A minibinder against bacterial NADH pyrophosphatase

The target was a bacterial NADH pyrophosphatase, an enzyme that cleaves the pyrophosphate bond of NADH. The site ran from a loop rich in cysteines, across strands bearing aromatic side chains, to a patch of charged residues.

The target sequence was: MLSQFHPQRVCKYCPRCGSAQYNPHSSKSQKCDECGFVFYTNAAGAVAAIITNTKGEILLTTRAFEPGKGLLDLPGGFIDPGESVEQALHREISEELNIQIVSAQYFGSFPNEYVYGGILYYTIDLVYECTIADMSTIQAADDVSGFGFYKPSVEIIEQIGLHSIKKIIAAYCEKYNQL

The starting design, a minibinder of 63 residues, was: RRFFMQSGLFRQMQMIQLQGLRAQFLRLKRAGEDTSEFLAAFRAVARYLEPEGMNILRRAQAQ

The two are predicted to dock like this:
């Protein structure tokens, strides 16, 4: 059963020719029966980094802008065209925190859905536990207004702005028996 | 970059919807058909894409 906001339900006209014969072709595609244009709804890839200090506290950032301004977040962002996960992790962490990743270990993947402007979007968050070369250069930048190290807890999860990030932190705590 | 502050992902589908509305609007106009009800829907989507969306709408109306 598809959401009322699914692209197949809200995008009624072919973007190439304007035909109303722009119909579902599969559960994730639409095809124009007049001009043959096909559009696929794909999940956008994103990365997130779990970074801990020597006390086992997790590095969380403070969001600089809406939605969720002032709430906690994991560092990361969308993977750019042509990037590997590793390249996206290094780029995002350098941009947001001015630190360099030495190693990254896959933690898990977390699918998400967002409704914006009456349209449903799919994303997949690829999460890595990361080791940092030198924490002394850390400095909030870009869309990050601040950062801190937090002991994983129910109280900290409640301060997280995005549902997907709450799920990531909860899964981390479950894996390491910290709640 | 940060996925909520970049609007690129979230604008992509509105732009696809807008281009469909634009193309259909021009088909109706060329056929000499009434576009008034359709234009309201077109304008609503265009406003999510300000300023580019309203510029697209204005150019389509001028054609």
């Amino acid at each position: 059963m598809l959401s009322q906001f699914h692209p197949q339900r809200v995008c009624k006209y072919c973007p190439r020719c304007g035909s109303a014969q722009y119909n579902p072709h599969s559960s994730k595609s639409q095809k124009c029966d007049e001009c043959g244009f096909v559009f696929y709804t794909n999940a956008a890839g994103a990365v997130a980094a779990i970074i801990t200090n020597t006390k086992g506290e997790i590095l969380l950032t403070t969001r600089a802008f809406e939605p969720g301004k002032g709430l906690l977040d994991l560092p990361g962002g969308f993977i750019d065209p042509g990037e590997s996960v590793e390249q996206a992790l290094h780029r995002e962490i350098s941009e947001e925190l001015n630190i360099q990743i030495v190693s990254a270990q896959y933690f898990g993947s977390f699918p998400n859905e967002y409704v914006y402007g009456g349209i449903l979007y799919y994303t997949i968050d690829l999460v890595y536990e990361c080791t940092i070369a030198d924490m002394s250069t850390i400095q909030a930048a870009d869309d990050v207004s601040g950062f801190g190290f937090y002991k994983p807890s129910v109280e900290i999860i409640e301060q997280i702005g995005l549902h997907s990030i709450k799920k990531i932190i909860a899964a981390y705590c479950e894996k390491y028996n910290q709640l | 970059r940060r996925f909520f502050m970049q609007s690129g992902l979230f604008r992509q589908m509105q732009m696809i919807q807008l281009q469909g509305l634009r193309a259909q609007f021009l088909r109706l106009k060329r056929a000499g058909e009434d576009t008034s009800e359709f234009l309201a829907a077109f304008r609503a989507v265009a406003r999510y894409l300000e300023p580019e969306g309203m510029n697209i709408l204005r150019r389509a109306q001028a054609q």

Every structure here, and every gain, loss or lack of change, was computed rather than measured.

The binder's opening loop placed Arg2 among the target's charges and Phe3 and Phe4 against nonpolar side chains. Its first helix supplied most of the interface, stretching from the target's Phe78 and Tyr121 to the loop around target Cys17, while the second helix touched target Tyr13 and Gly117. Each mutant carried one swap and was compared with the parent, meaning the best design up to that point.

With G20W, predicted binding was reduced. Binder Gly20, in the first helix, had only grazed the target's Tyr13, Cys14, Pro15 and Gly18, and the tryptophan mutant could not be placed reliably. The helix probably passed too close to this loop to admit a large side chain.

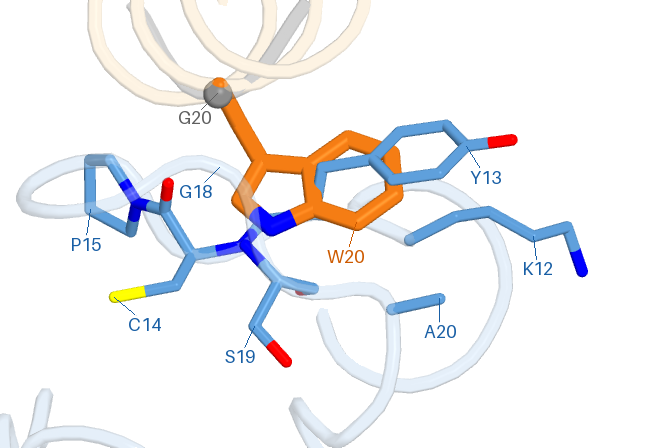
G20W laid onto the parent's pose near target Tyr13, Cys14, Pro15 and Gly18, with the old side chain in gray, the new one in orange and target residues in blue. These views use one predicted model apiece and draw its polar contacts as dashes; only those that persist from model to model count as bonds in the text.

R2K left predicted binding unchanged. The arginine had formed salt bridges with target Asp73 and Glu96, while lying near the like charge of target Arg63. Lysine kept the Asp73 bridge and the awkward neighbour, lost Glu96, and hydrogen bonded to the backbone of target Leu74, apparently an even trade.

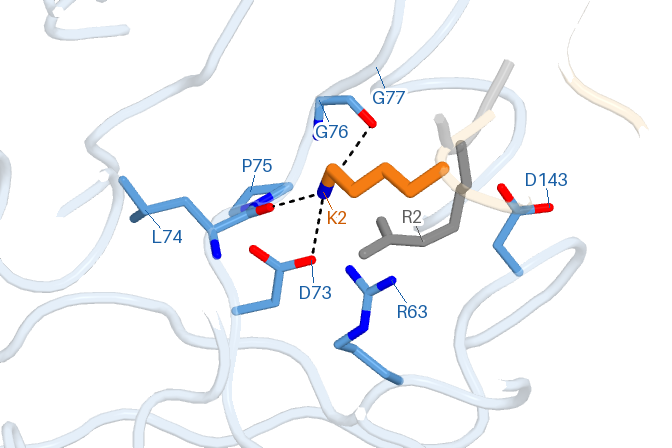
R2K with target Arg63, Asp73, Leu74, Gly77 and Asp143.

The L9I mutant scored level with the parent. At the start of the binder's first helix, leucine and isoleucine both rested against target Ala44 and Phe78, suggesting that this nonpolar patch cared little where the side chain branched.

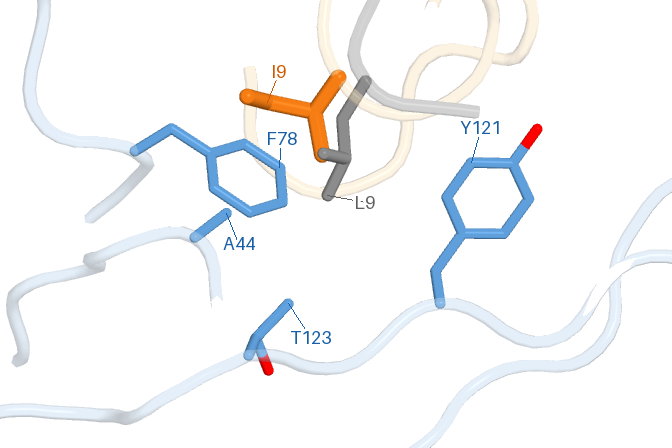
L9I beside target Ala44, Phe78, Tyr121 and Thr123.

Q14M brought a predicted loss. Binder Gln14 had hydrogen bonded to target Tyr121 and to the backbone of target Tyr116 and Gly117. Methionine has a similar reach but no amide, which may have mattered, although the mutant's placement was too uncertain to show what it did instead.

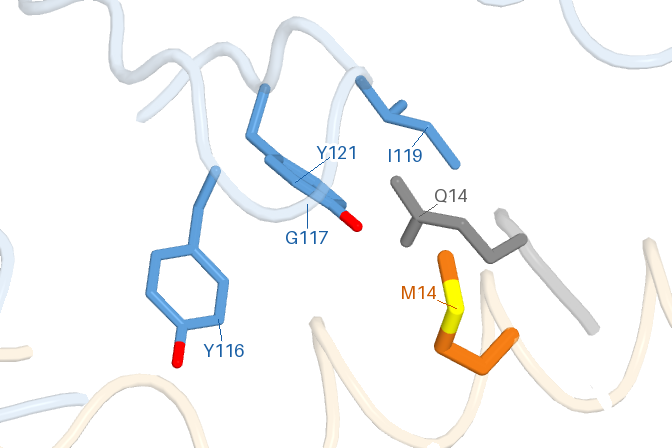
Q14M among target Tyr116, Gly117, Ile119 and Tyr121.

The modelled interface deteriorated with A23V. The binder's alanine had sat against target Cys17, and no dependable arrangement emerged for valine. A branched side chain may have crowded the target's loop, and valine also suits a helix less well.

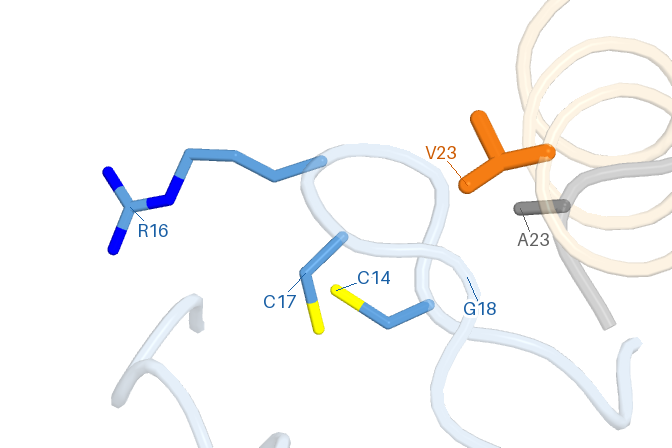
A23V facing target Cys14, Arg16, Cys17 and Gly18.

Predicted affinity held steady with Q17L. The glutamine had hydrogen bonded to the backbone of target Val10 and touched target Cys11 and Ile119. Leucine met the same residues through nonpolar contact, which plausibly made up for the missing bond.

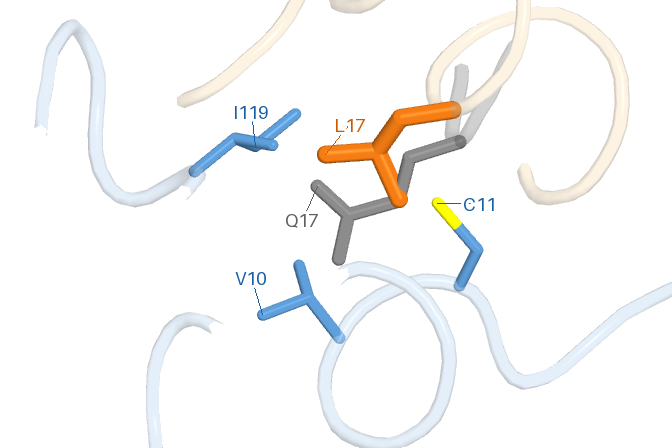
Q17L with target Val10, Cys11 and Ile119.

R2L made no appreciable difference to predicted binding. The salt bridges of binder Arg2 disappeared, as did its closeness to a like charge, and leucine lay against target Gly77, Phe78 and Tyr114. Binder Phe10 also lost its backbone hydrogen bond to target Tyr121. A positive charge therefore seemed dispensable at position 2, and the starting design remained the parent.

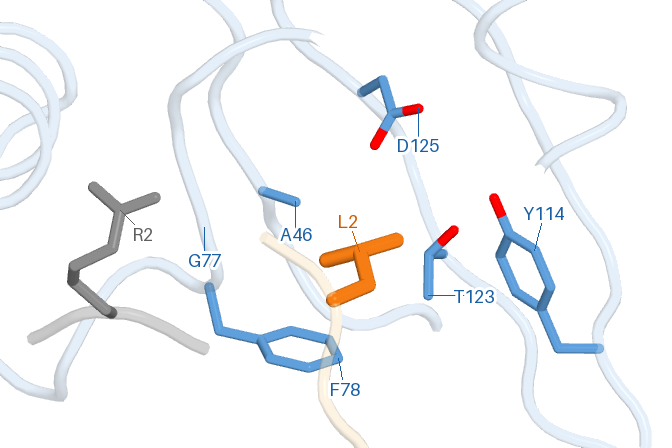
R2L, with the old binder laid onto the new pose, near target Gly77, Phe78 and Tyr114.

L9P produced a predicted gain and became the new parent. Proline touched target Ala44 and Phe78 just as leucine had, but its neighbours' contacts shifted. Binder Phe3 reached target Tyr114 and binder Phe4 reached target Phe65 and Asp143, while binder Phe10 left target Tyr116. Proline restricts the backbone and is often comfortable at the start of a helix, so it may have set the preceding loop in a more useful position.

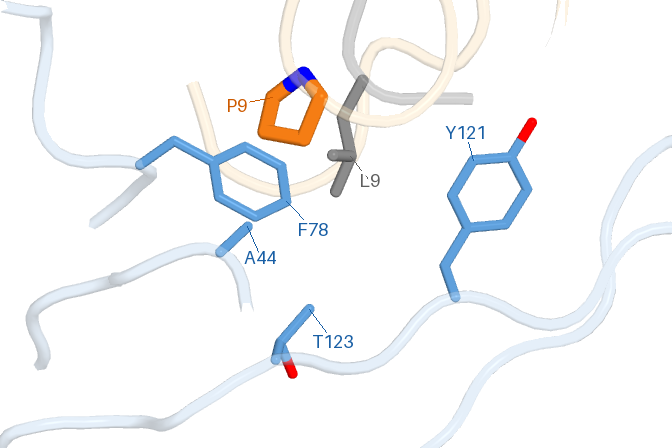
L9P beside target Ala44, Phe78, Tyr121 and Thr123.

With R27Y, predicted affinity decreased sharply. Binder Arg27 had made a salt bridge with target Glu34, hydrogen bonded to the backbone of target Cys17 and leaned on target Gly18. The mutant gave no trustworthy complex, most likely because a neutral, rigid ring could not replace the charge and hydrogen bonding of a flexible arginine.

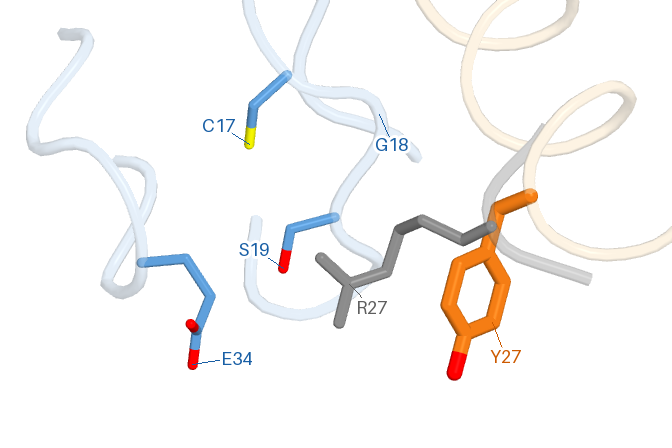
R27Y near target Cys17, Gly18, Ser19 and Glu34.

Q19W scored below the parent. Both side chains touched target Pro15, so the larger ring found no new partner. Elsewhere, binder Phe10 regained target Tyr116, but binder Gln14 lost its hydrogen bond to target Tyr121 and binder Arg2 lost touch with target Gly77. The bulk may have nudged the helix out of its preferred seat.

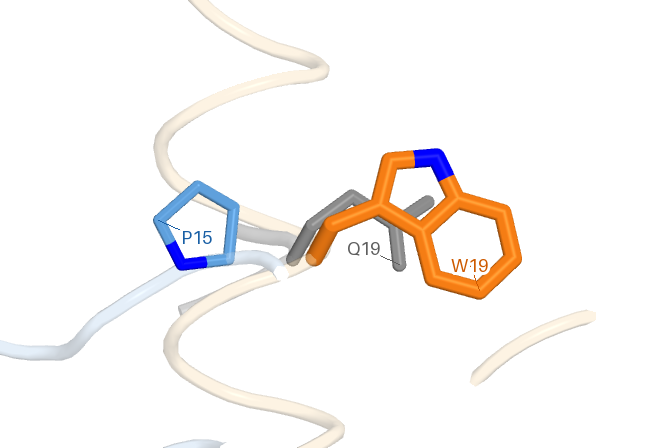
Q19W next to target Pro15.

Under Q14F, predicted binding was essentially unchanged. The glutamine's hydrogen bonds to target Tyr116 and Tyr121 gave way to a ring lying against target Tyr116, Gly117 and Ile119, and some contacts elsewhere lapsed, including that of binder Gln17 with Ile119. The amide was thus replaceable. A flat aromatic face perhaps compensated where flexible methionine had not, though the two were tried in different parents.

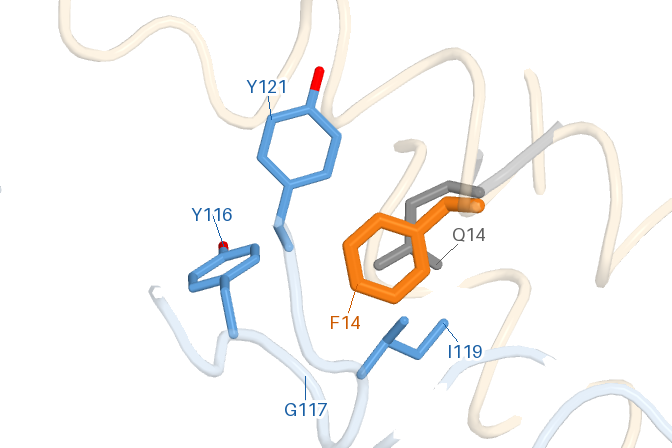
Q14F among target Tyr116, Gly117, Ile119 and Tyr121.

The modelled interface improved with Q24R, which was carried forward alongside L9P. Arginine kept the glutamine's contacts with target Tyr13 and Gly18 and added a hydrogen bond to the Gly18 backbone. Loops often expose carbonyl oxygens that a long donor can reach, and this bond seems to have outweighed the lost contacts of binder Ile16 with target Pro15 and binder Arg27 with Gly18.

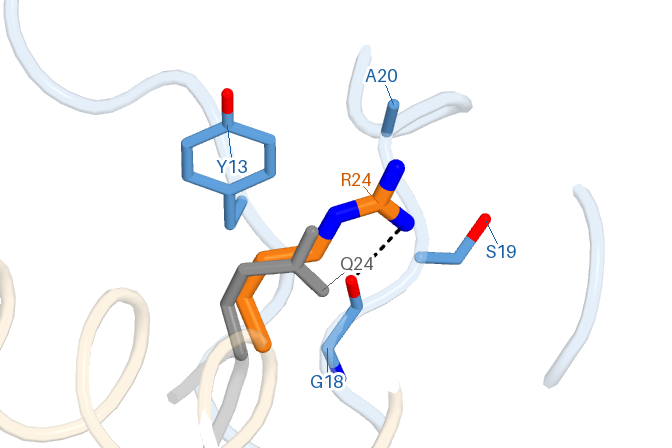
Q24R with target Tyr13, Gly18, Ser19 and Ala20.

I16E caused a large predicted loss. The isoleucine had rested on target Phe39. Glutamate kept that contact, added target Cys11 and Pro15, and hydrogen bonded to target Tyr22. More contacts need not make a better interface, however, and the likely cost was stripping water from a charge in a largely nonpolar spot.

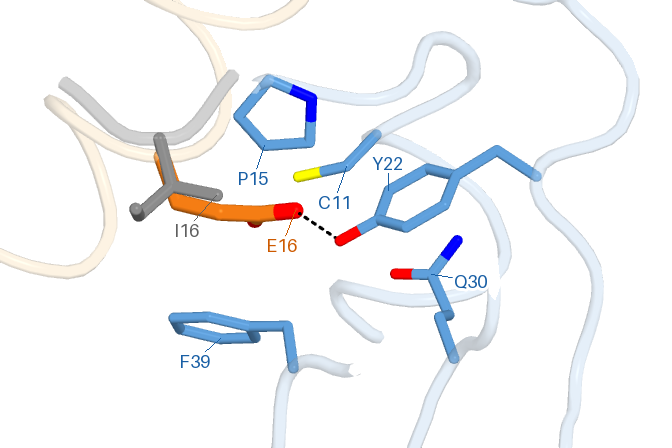
I16E among target Cys11, Pro15, Tyr22, Gln30 and Phe39.

Q19L scored about the same as the parent. Leucine met target Pro15 as glutamine had, with some reshuffling elsewhere, such as binder Phe3 exchanging target Leu162 for Phe65. Set beside the tryptophan result, this suggested that size mattered more than polarity at position 19.

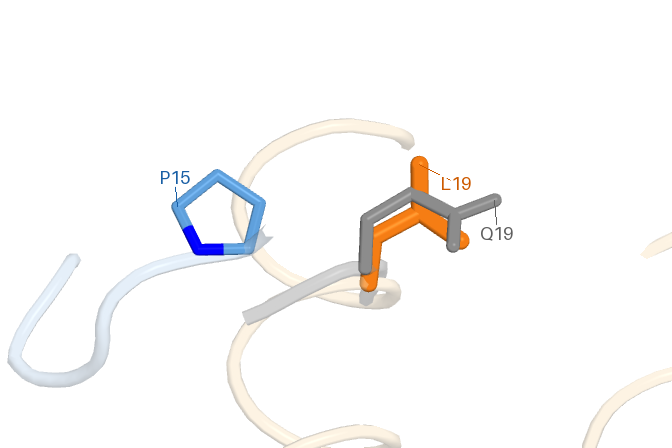
Q19L next to target Pro15.

Predicted binding was greatly reduced by G20K. Where the binder's glycine had skimmed the target's cysteine loop, lysine left the complex without a credible fit. An aromatic and a flexible charged residue had now both fared badly here, pointing to a lack of room, perhaps compounded for lysine by burial of its charge.

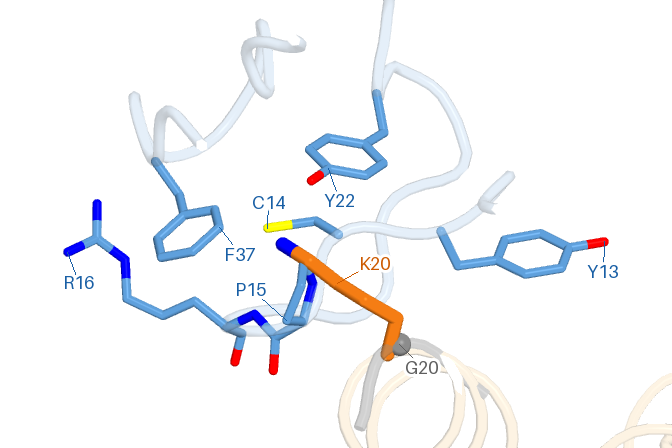
G20K laid onto the parent's pose near target Tyr13, Cys14, Pro15, Tyr22 and Phe37.

M13I was neutral for predicted affinity. The methionine had spanned target Pro7, Phe39, Ile119 and Tyr121, whereas the shorter isoleucine reached only Ile119 and Tyr121. Nonpolar contact on that side of the pocket was apparently enough, and the parent kept its methionine.

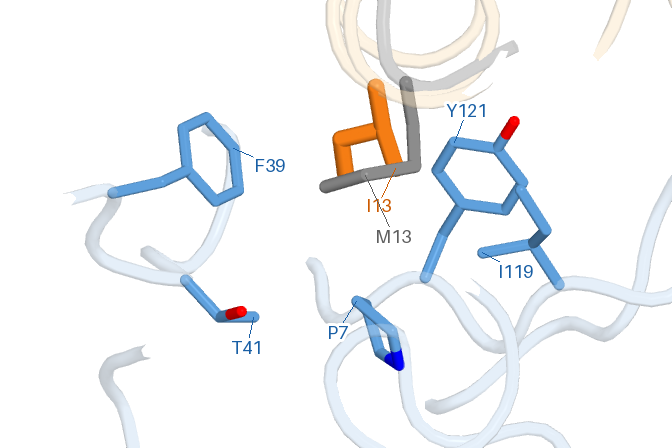
M13I with target Pro7, Phe39, Thr41, Ile119 and Tyr121.

R27K led to a decrease in predicted affinity. Lysine preserved the salt bridge with target Glu34 but lost the hydrogen bond to the backbone of target Cys17. Charge alone seemed insufficient, since arginine's broad tip had served both partners at once. That reading also fitted the heavier loss with uncharged tyrosine.

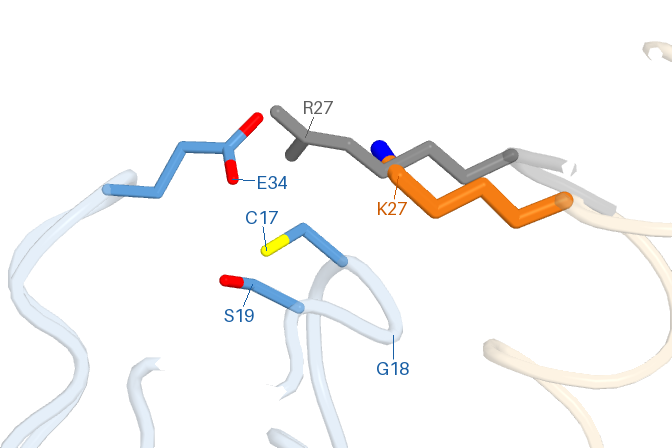
R27K near target Cys17, Gly18, Ser19 and Glu34.

F38V scored above the parent and was kept. In the binder's second helix, phenylalanine had pressed against target Tyr13, which valine only brushed. The contacts did not explain the gain, although a smaller residue may have eased crowding around that tyrosine.

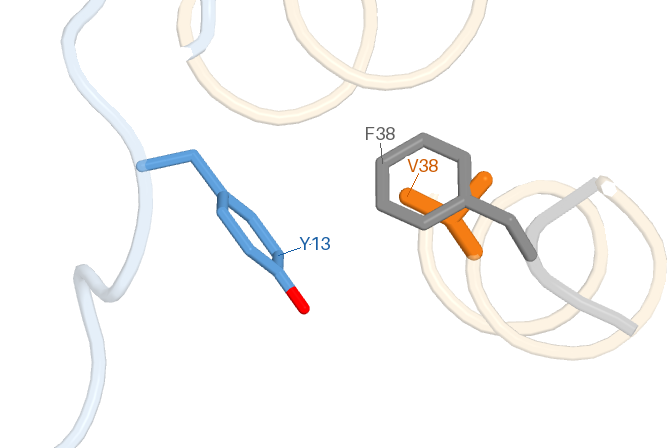
F38V beside target Tyr13.

The best design overall was L9P/Q24R/F38V, which scored far above the start and had a confidently predicted interface.

Its sequence was: RRFFMQSGPFRQMQMIQLQGLRARFLRLKRAGEDTSEVLAAFRAVARYLEPEGMNILRRAQAQ

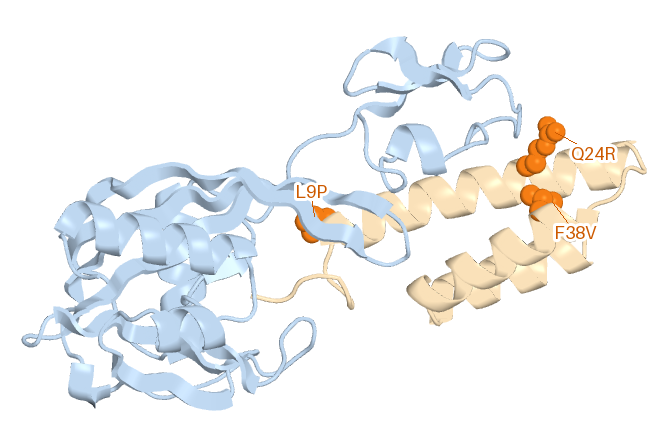
The whole final complex, with the target in pale blue, the binder in pale orange and the side chains of L9P/Q24R/F38V as orange spheres.

Taken together, the predictions favored a binder that laid a nonpolar face across the target's strands. Binder Phe3 and Phe10, neither of which was varied, met target Phe78 and Tyr114, while binder Met13 and Ile16 covered target Phe39. Isoleucine also served at position 13, but an acidic residue at 16 was strongly disfavored. Proline was preferred at position 9, where the helix began, and valine over phenylalanine at 38, opposite target Tyr13.

Along the target's cysteine loop, the predictions favored small binder residues where the helix came close, Gly20 and Ala23, followed by arginines at 24 and 27 to reach the loop's backbone and, from 27, target Glu34. There was more freedom at binder positions 2 and 17, which both accepted leucine, at 14, which took glutamine or phenylalanine but not methionine, and at 19, which took glutamine or leucine but not tryptophan. The main things to avoid were added bulk at 20 and 23, a buried charge at 16, and giving up the arginine at 27.